Substitutions in a nanobody against a ricin-type beta-trefoil lectin

The target is a ricin-type beta-trefoil lectin protein from Pseudomonadota: MEFVAGKKYKIVNRDSKRVLADSGGKLIVYDGPDQPDQYWFVLDFGAQGYRLMNAVHLGAVIADSGGNPIAYQGPDQPDQYWNIYLDGDGYILRCRPSGDALADVNGLRVSPASGGVQSNQHWLFV

The starting nanobody, numbered sequentially rather than by an antibody scheme: QVQLQESGGGLVQAGGSLRLSCAASGSSISGYLVGWYRQAPGKQREFVAISYEERTGYAGSVKGRFTISRDNAKNTVYLQMNSLEPEDTAVYYCNVRTEVSQYWGQGTQVTVSA

In silico complex, binder last:
Amino acid sequence: MEFVAGKKYKIVNRDSKRVLADSGGKLIVYDGPDQPDQYWFVLDFGAQGYRLMNAVHLGAVIADSGGNPIAYQGPDQPDQYWNIYLDGDGYILRCRPSGDALADVNGLRVSPASGGVQSNQHWLFV
Amino acid sequence: QVQLQESGGGLVQAGGSLRLSCAASGSSISGYLVGWYRQAPGKQREFVAISYEERTGYAGSVKGRFTISRDNAKNTVYLQMNSLEPEDTAVYYCNVRTEVSQYWGQGTQVTVSA
């Protein structure tokens, strides 16, 4: 699936069915009612990769801060850019500097690139 | 198709101000995600400011100094840049993201001298 430039997406873990949300500045996975902070723009920067920007908290992007996934509103940094590619019916999101993959492992985390692709690293963009 | 033309760049002393304009043609930009990005020599393009509906967002390095706005009647996006620093030197690009595609202007050079 190609990302539509101006569309807002929910980003849903394929295994847990929980969605990414920027809850008051905290990046979480959430399984409750639909909320505006669960929607993200997929911003294509070509060779730099993608930024994932919250549609309510404009300027806040998903970042891998030293192995800790956060919603961050600050200076533009390399750890805010992701390679996003399809693996079967789900997308893998790998942070550009580390190669580590966003996962829901009983909570939001990044998983080491050395471990290969795991089922809980698959995300649906809806 | 949307075509974008930036203007308002130039040479300015540190601490000064510039207002960039981005005129859109071919389609209305009302309701779409619009933004400003910049690329300094030897660096990758980076986010500056974004506007969607009634909301705005800024890169941390420009927050409080730069203001994005739009005039839908003129189909134009603006970037007011105040308290300019030499580190703001870059080519500034306007971007519009529609349900069909994203569109970029050709850029306008901003140079801030010490």

All structures and binding effects here are computed predictions, not experimental findings.

1. Q: In the starting binder, E54 has no steady partner, R97 rests against target A5 and L43, and S101 grazes A5. How do E54G, R97N and S101G fare? A: They perform about the same in silico, so the starting design remains the incumbent. The shorter N97 retains only A5, and neither glycine makes a lasting contact. Binder R45 gains a backbone hydrogen bond to target Y81 while binder Q44 loses its bond to target Q48, so gains and losses may cancel.

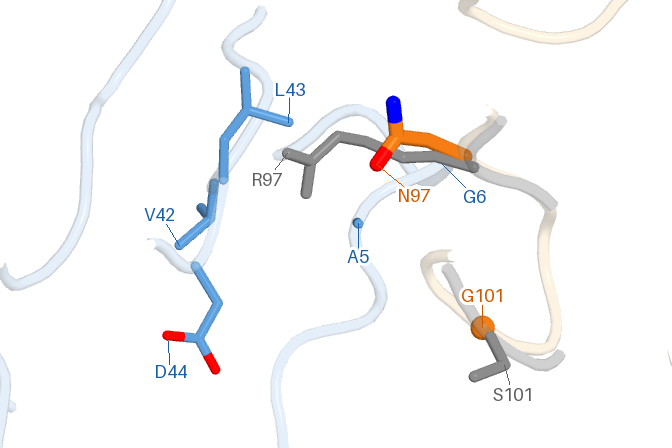
R97N and S101G near target A5 and L43, with old side chains gray, new ones orange and target residues blue. These views use one predicted model apiece and draw its polar contacts as dashes; a bond that most other predictions lack is treated as absent in the text.

2. Q: Binder R55 lies against target V56 and L58, G57 skims L58 and G59, and S101 grazes A5. What follows from R55H, G57Y and S101Q? A: The variant underperforms badly in silico. It cannot be placed reliably on the target, leaving no contacts to explain the loss.

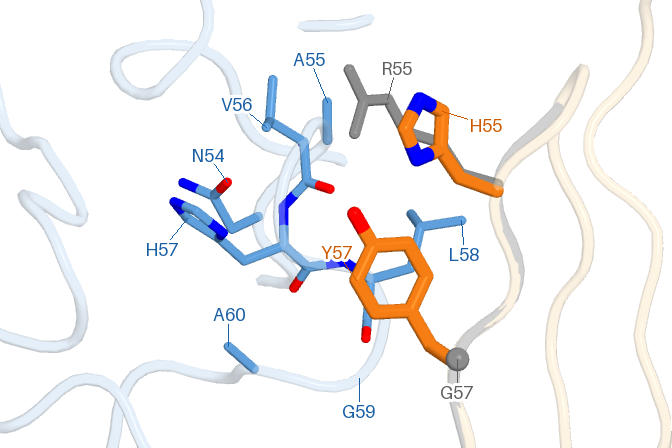
G57Y and R55H overlaid on the earlier pose, near target V56, L58 and G59.

3. Q: What if R97N and S101G, at the binder positions facing target A5, are joined by E99Y, replacing a glutamate that only brushes target V4? A: This set outperforms the incumbent in silico and replaces it. Y99 lies against target G6 and K7, N97 keeps A5, and binder L33 now reaches target L43. Comparison with trial 1 suggests that the added aromatic surface helps, although the absence of E54G could also matter.

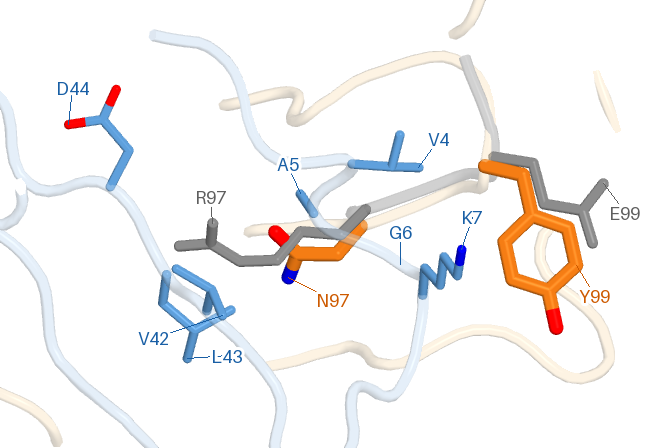
R97N and E99Y beside target V4, A5, G6, K7 and L43.

4. Q: Binder L33 contacts target F41 and L43, I50 contacts M53 and L58, and Q102 lightly meets A5 and D44. How do L33Y, I50V and Q102Y compare? A: They are computed to be strongly unfavorable, and no dependable complex emerges. Tyrosine may crowd one hydrophobic contact while valine underfills the other, but the effects cannot be separated.

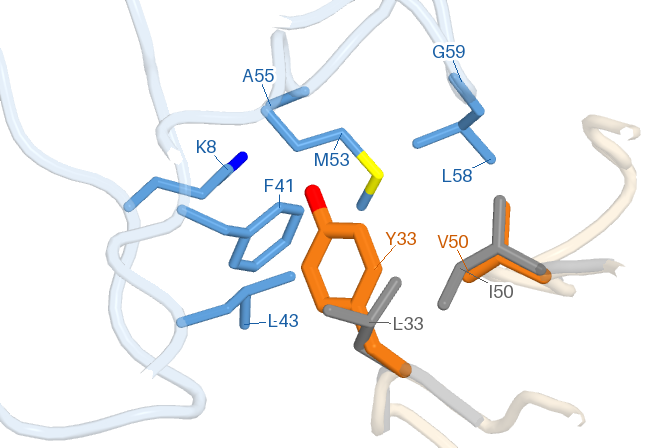
L33Y and I50V overlaid on the earlier pose, near target F41, L43, M53 and L58.

5. Q: Binder L33 and I50 cover those same hydrophobic residues, and Y99 covers target G6 and K7. What do L33W, I50P and Y99Q do? A: The design underperforms by a wide margin in silico, with its placement uncertain. Tryptophan may be too bulky, and proline, lacking a backbone NH, may disturb the strand leading into CDR2.

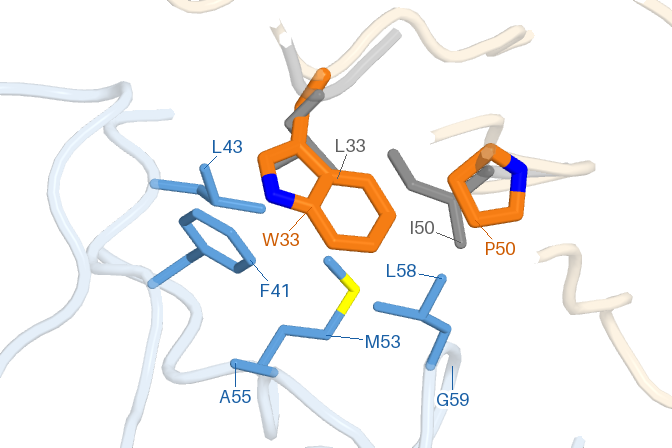
L33W and I50P overlaid on the earlier pose, near target F41, L43, M53 and L58.

6. Q: Binder Y52 sits against target K8, F41 and L58, and N97 against A5. What is the effect of Y52F with N97R? A: The pair is computed to be highly unfavorable and yields no trustworthy pose. Since the starting design accommodates R97, suspicion falls on the lost tyrosine hydroxyl, a possible partner for target K8. Neither substitution is tested alone, however.

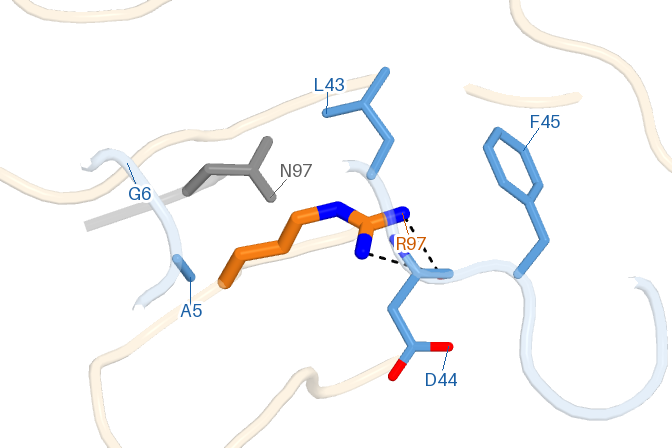
N97R near target A5, G6, L43 and D44.

7. Q: Binder T98 forms a backbone-to-backbone hydrogen bond with target G6. What happens when T98K accompanies Y52F and N97R? A: This variant also underperforms the incumbent severely in silico. With no credible binding mode, it shows only that lysine does not rescue the other two substitutions.

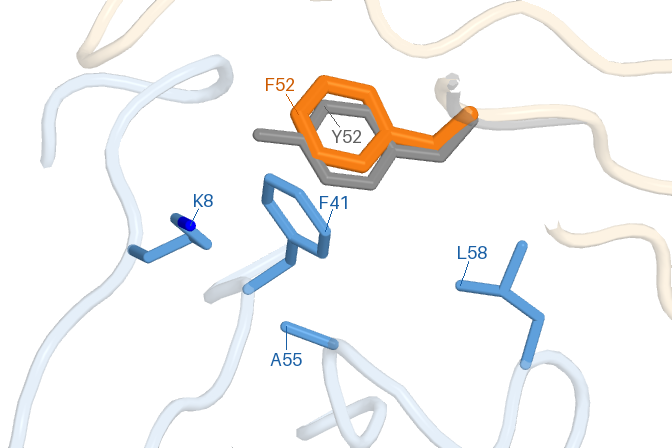
Y52F overlaid on the earlier pose, near target K8, F41 and L58.

8. Q: Binder G31 makes no steady contact, while I50 meets target M53 and L58. Where do G31D and I50L leave the design? A: It outperforms the incumbent by a large margin in silico, and both substitutions carry forward. D31 remains unengaged and L50 keeps the same partners. Elsewhere, binder F47 and Y58 engage target Q73, binder Q102 hydrogen-bonds to the backbone of target D44, and binder E46 no longer sits in a repulsive pairing with target D76, though contacts with target Q48 are lost. Leucine's different branching may let the interface settle, but D31 could also act indirectly.

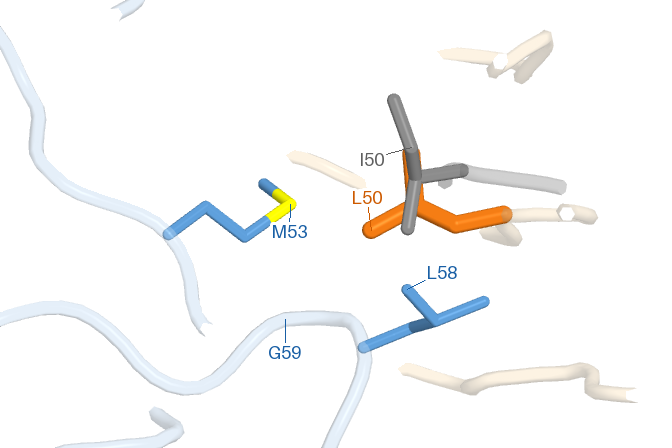
I50L beside target M53, L58 and G59.

9. Q: Binder R55 leans on target V56 and L58, G57 grazes L58, and Y99 covers V4, G6 and K7. How do R55K, G57R and Y99N perform? A: Together they are computed to be favorable, giving a new incumbent. K55 and N99 touch the target only lightly, but R57 extends along L58 and Q73. Binder Q44 and R45 regain target Q48, and binder N97 meets target G6. Arginine's long side chain plausibly adds contact that glycine cannot, and an aromatic residue at 99 appears dispensable here.

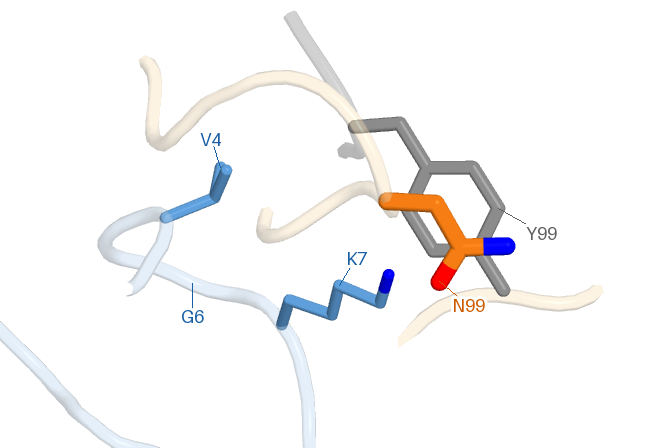
Y99N beside target V4, G6 and K7.

10. Q: Binder S28 has no regular partner, and G101 just reaches target V4 and A5. What comes of S28T and G101D? A: The result is computed to be strongly unfavorable. T28 stays unengaged and D101 only grazes A5. Binder T98 regains its backbone bond to target G6, but the backbone bonds from binder Q102 to target A5 and from binder R45 to target Q48 disappear. Aspartate may shift CDR3 into a poorer alignment.

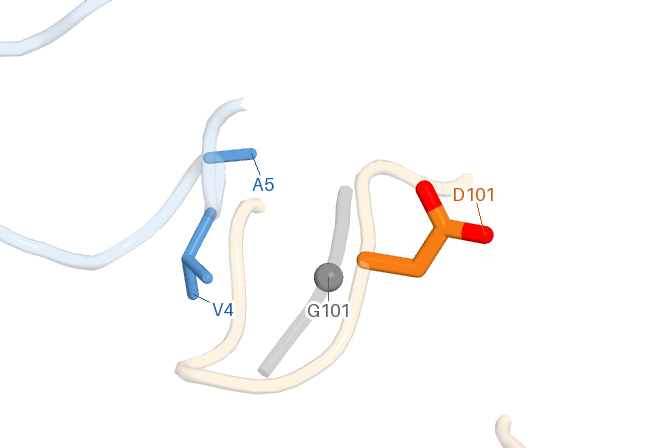
G101D beside target V4 and A5.

11. Q: Binder V100 brushes target V4, while Q102 contacts A5, L43 and D44 and hydrogen-bonds to the backbones of A5 and D44. How do V100D and Q102E fare? A: They underperform heavily in silico, and the binder finds no convincing position. Glutamate lacks glutamine's side-chain hydrogen-bond donor and would bring negative charge near target D44, a plausible cause, though D100 may contribute.

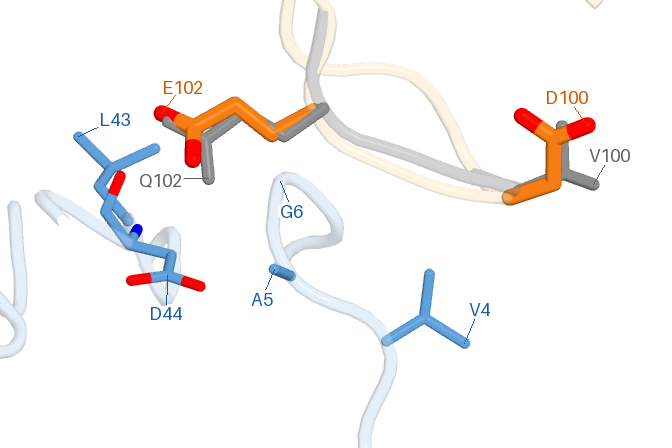
Q102E and V100D overlaid on the earlier pose, near target V4, A5, L43 and D44.

12. Q: Binder L50 contacts target M53 and L58, R57 contacts L58 and Q73, and N97 contacts G6 and L43. What do L50I, R57Y and N97A change? A: The computed outcome is essentially neutral, and the incumbent stays. I50 keeps both partners, while Y57 adds target G59 and a hydrogen bond to the G74 backbone. A97 gives up L43, perhaps offsetting that gain. Leucine at 50 is thus not essential in this combination.

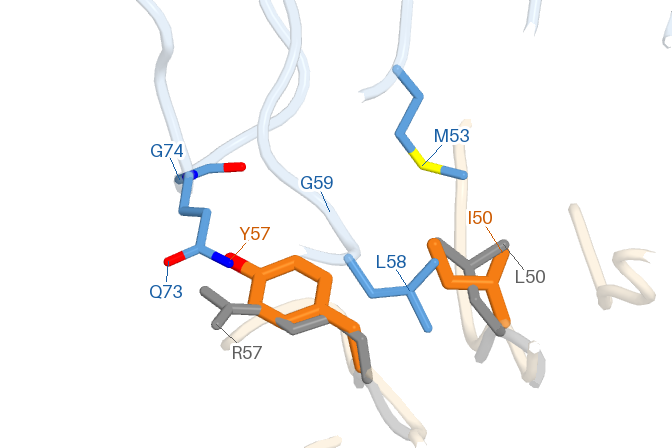
R57Y and L50I near target M53, L58, G59, Q73 and G74.

13. Q: Binder R57 runs along target L58 and Q73, T98 skims A5, G6 and K7, and G101 skims V4 and A5. What about R57W, T98N and G101N? A: They are computed to be very unfavorable. The binder adopts a different pose, with W57 against target M53 and G59, N98 grazing K8, and N101 unengaged. The large indole may prefer another hydrophobic spot, or the CDR3 changes may loosen the original fit.

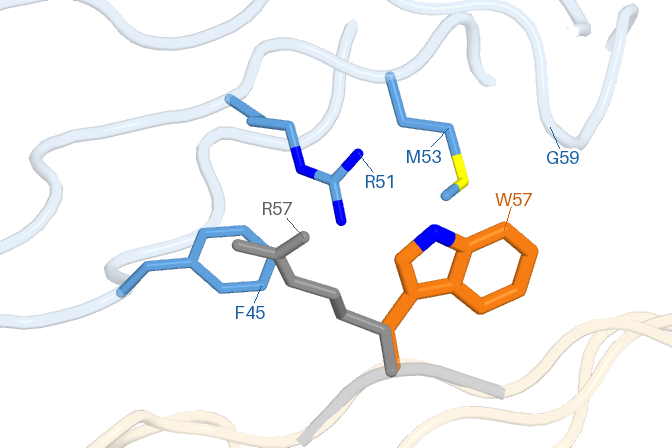
R57W near target M53 and G59, with the old binder overlaid on the new pose.

14. Q: Binder L50 meets target M53 and L58, S51 grazes L58, and Y52 hydrogen-bonds to K8 while touching F41, A55 and L58. How do L50I, S51Y and Y52R compare? A: The trio greatly underperforms in silico, and its docking is unresolved. Trial 12 accommodates I50, which points to the other two. Arginine at 52 would remove the ring and put a positive charge beside target K8.

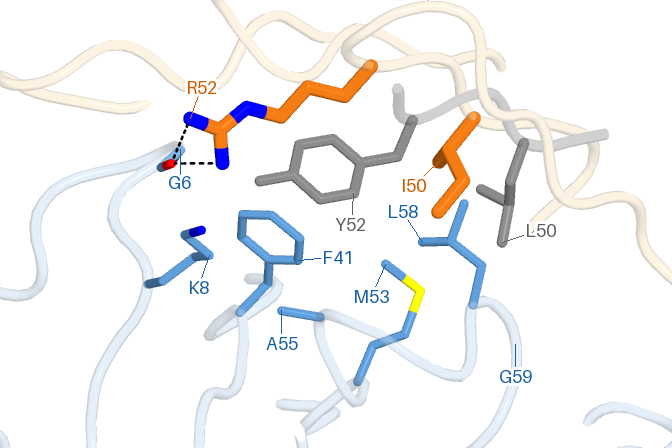
Y52R and L50I near target K8, F41, M53 and L58.

15. Q: Binder L33 rests on target F41 and L43, and Q102 bonds to the backbones of A5 and D44. What is the result of L33F and Q102H? A: The computed effect is sharply unfavorable, with no reliable complex. Both positions border target L43, where rigid rings may fit poorly. Every aromatic tried at 33 accompanies a large loss, though always alongside other substitutions.

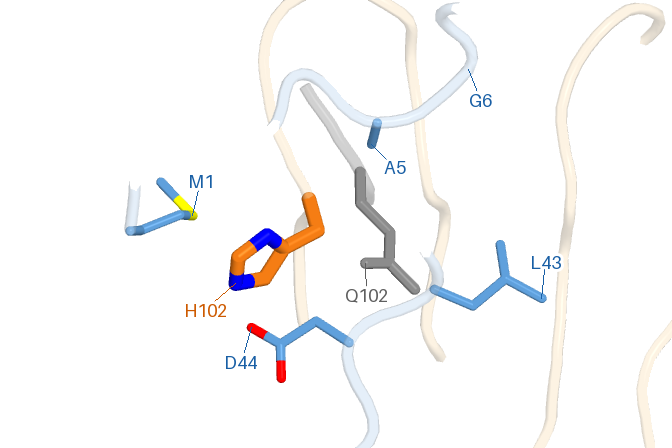
Q102H near target A5, L43 and D44.

16. Q: Binder L50 and Y52 together cover target F41, M53 and L58, and T56 grazes L58. How do L50N, Y52N and T56V perform? A: In silico they underperform drastically, and no pose can be trusted. Small polar amides would probably cover this hydrophobic patch poorly.

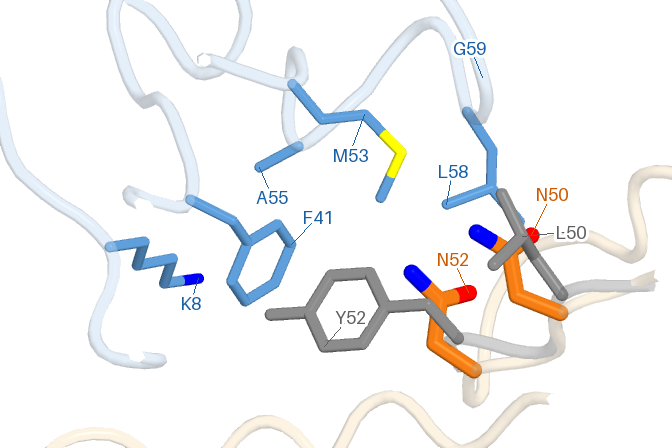
Y52N and L50N overlaid on the earlier pose, near target K8, F41, M53 and L58.

17. Q: Binder V34 has no steady target contact, L50 meets target M53 and L58, and N97 meets G6 and L43. What follows from V34M, L50I and N97Y? A: They are computed to be markedly unfavorable. M34 stays off the target, I50 keeps its partners, and Y97 contacts A5 and L43. Binder L33 loses L43, and binder Q102 loses its backbone bond to A5. The tyrosine ring may displace these neighbors, or methionine may alter the binder's core.

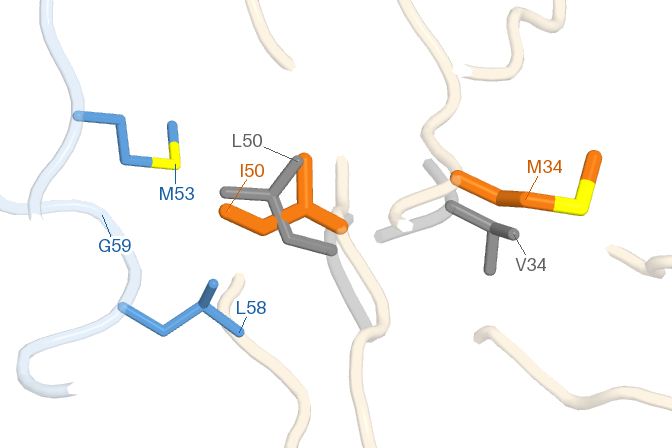
L50I and V34M, shown with target M53, L58 and G59.

18. Q: Binder L50 lies against target M53 and L58, while T98 and G101 lightly touch the stretch from target V4 to K7. What do L50W, T98V and G101D do? A: The variant underperforms substantially in silico, with no well-defined placement. Tryptophan may overfill the leucine's space, but G101D also features in the loss in trial 10, so the cause is ambiguous.

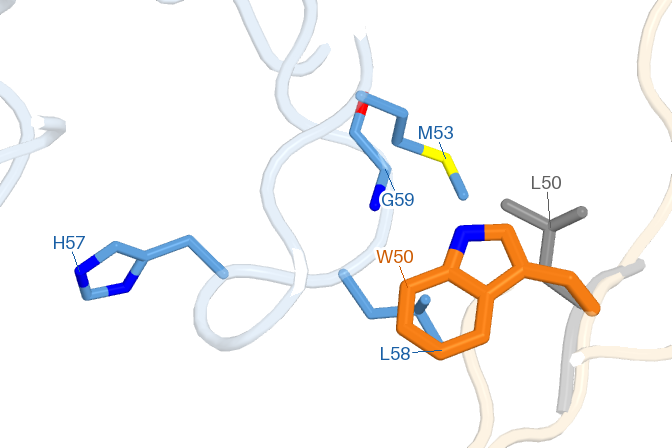
L50W overlaid on the earlier pose, near target M53, L58 and G59.

The best design is the incumbent from trial 9, carrying G31D, I50L, R55K, G57R, R97N, E99N and S101G. It far outperforms the start in silico, and its interface is predicted with confidence: QVQLQESGGGLVQAGGSLRLSCAASGSSISDYLVGWYRQAPGKQREFVALSYEEKTRYAGSVKGRFTISRDNAKNTVYLQMNSLEPEDTAVYYCNVNTNVGQYWGQGTQVTVSA

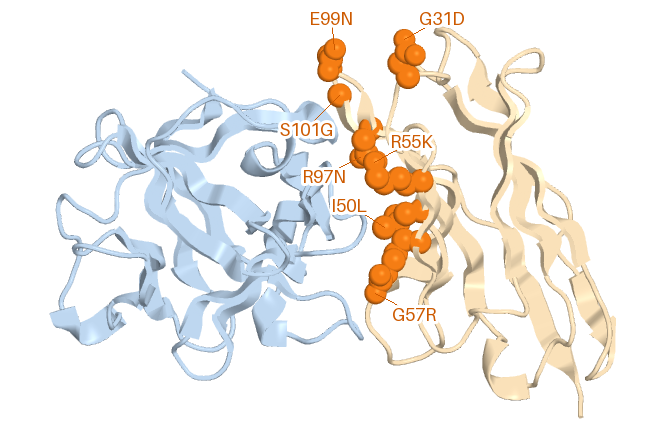
The final complex, with the target pale blue, the binder pale orange and side chains that differ from the start as orange spheres.

The predictions favor moderately sized aliphatic side chains on this target's hydrophobic face: leucine at binder 33 against target F41 and L43, and leucine or isoleucine at binder 50 against target M53 and L58. They favor tyrosine at binder 52, which covers target F41 and L58 while hydrogen-bonding to K8, and arginine or tyrosine at binder 57 to reach target Q73. In CDR3 they favor a compact residue at 97, glycine at 101, and glutamine at 102 to bond with the backbones of target A5 and D44. The framework contributes too, with binder Y37 and W104 against target F45, and binder Q44 and R45 at target Q48.

The predictions disfavor aromatics at binder 33 and 102, bulky or polar residues at 50, replacement of Y52, and acidic residues from 100 to 102. Because every trial combines substitutions, these preferences are inferences rather than isolated effects.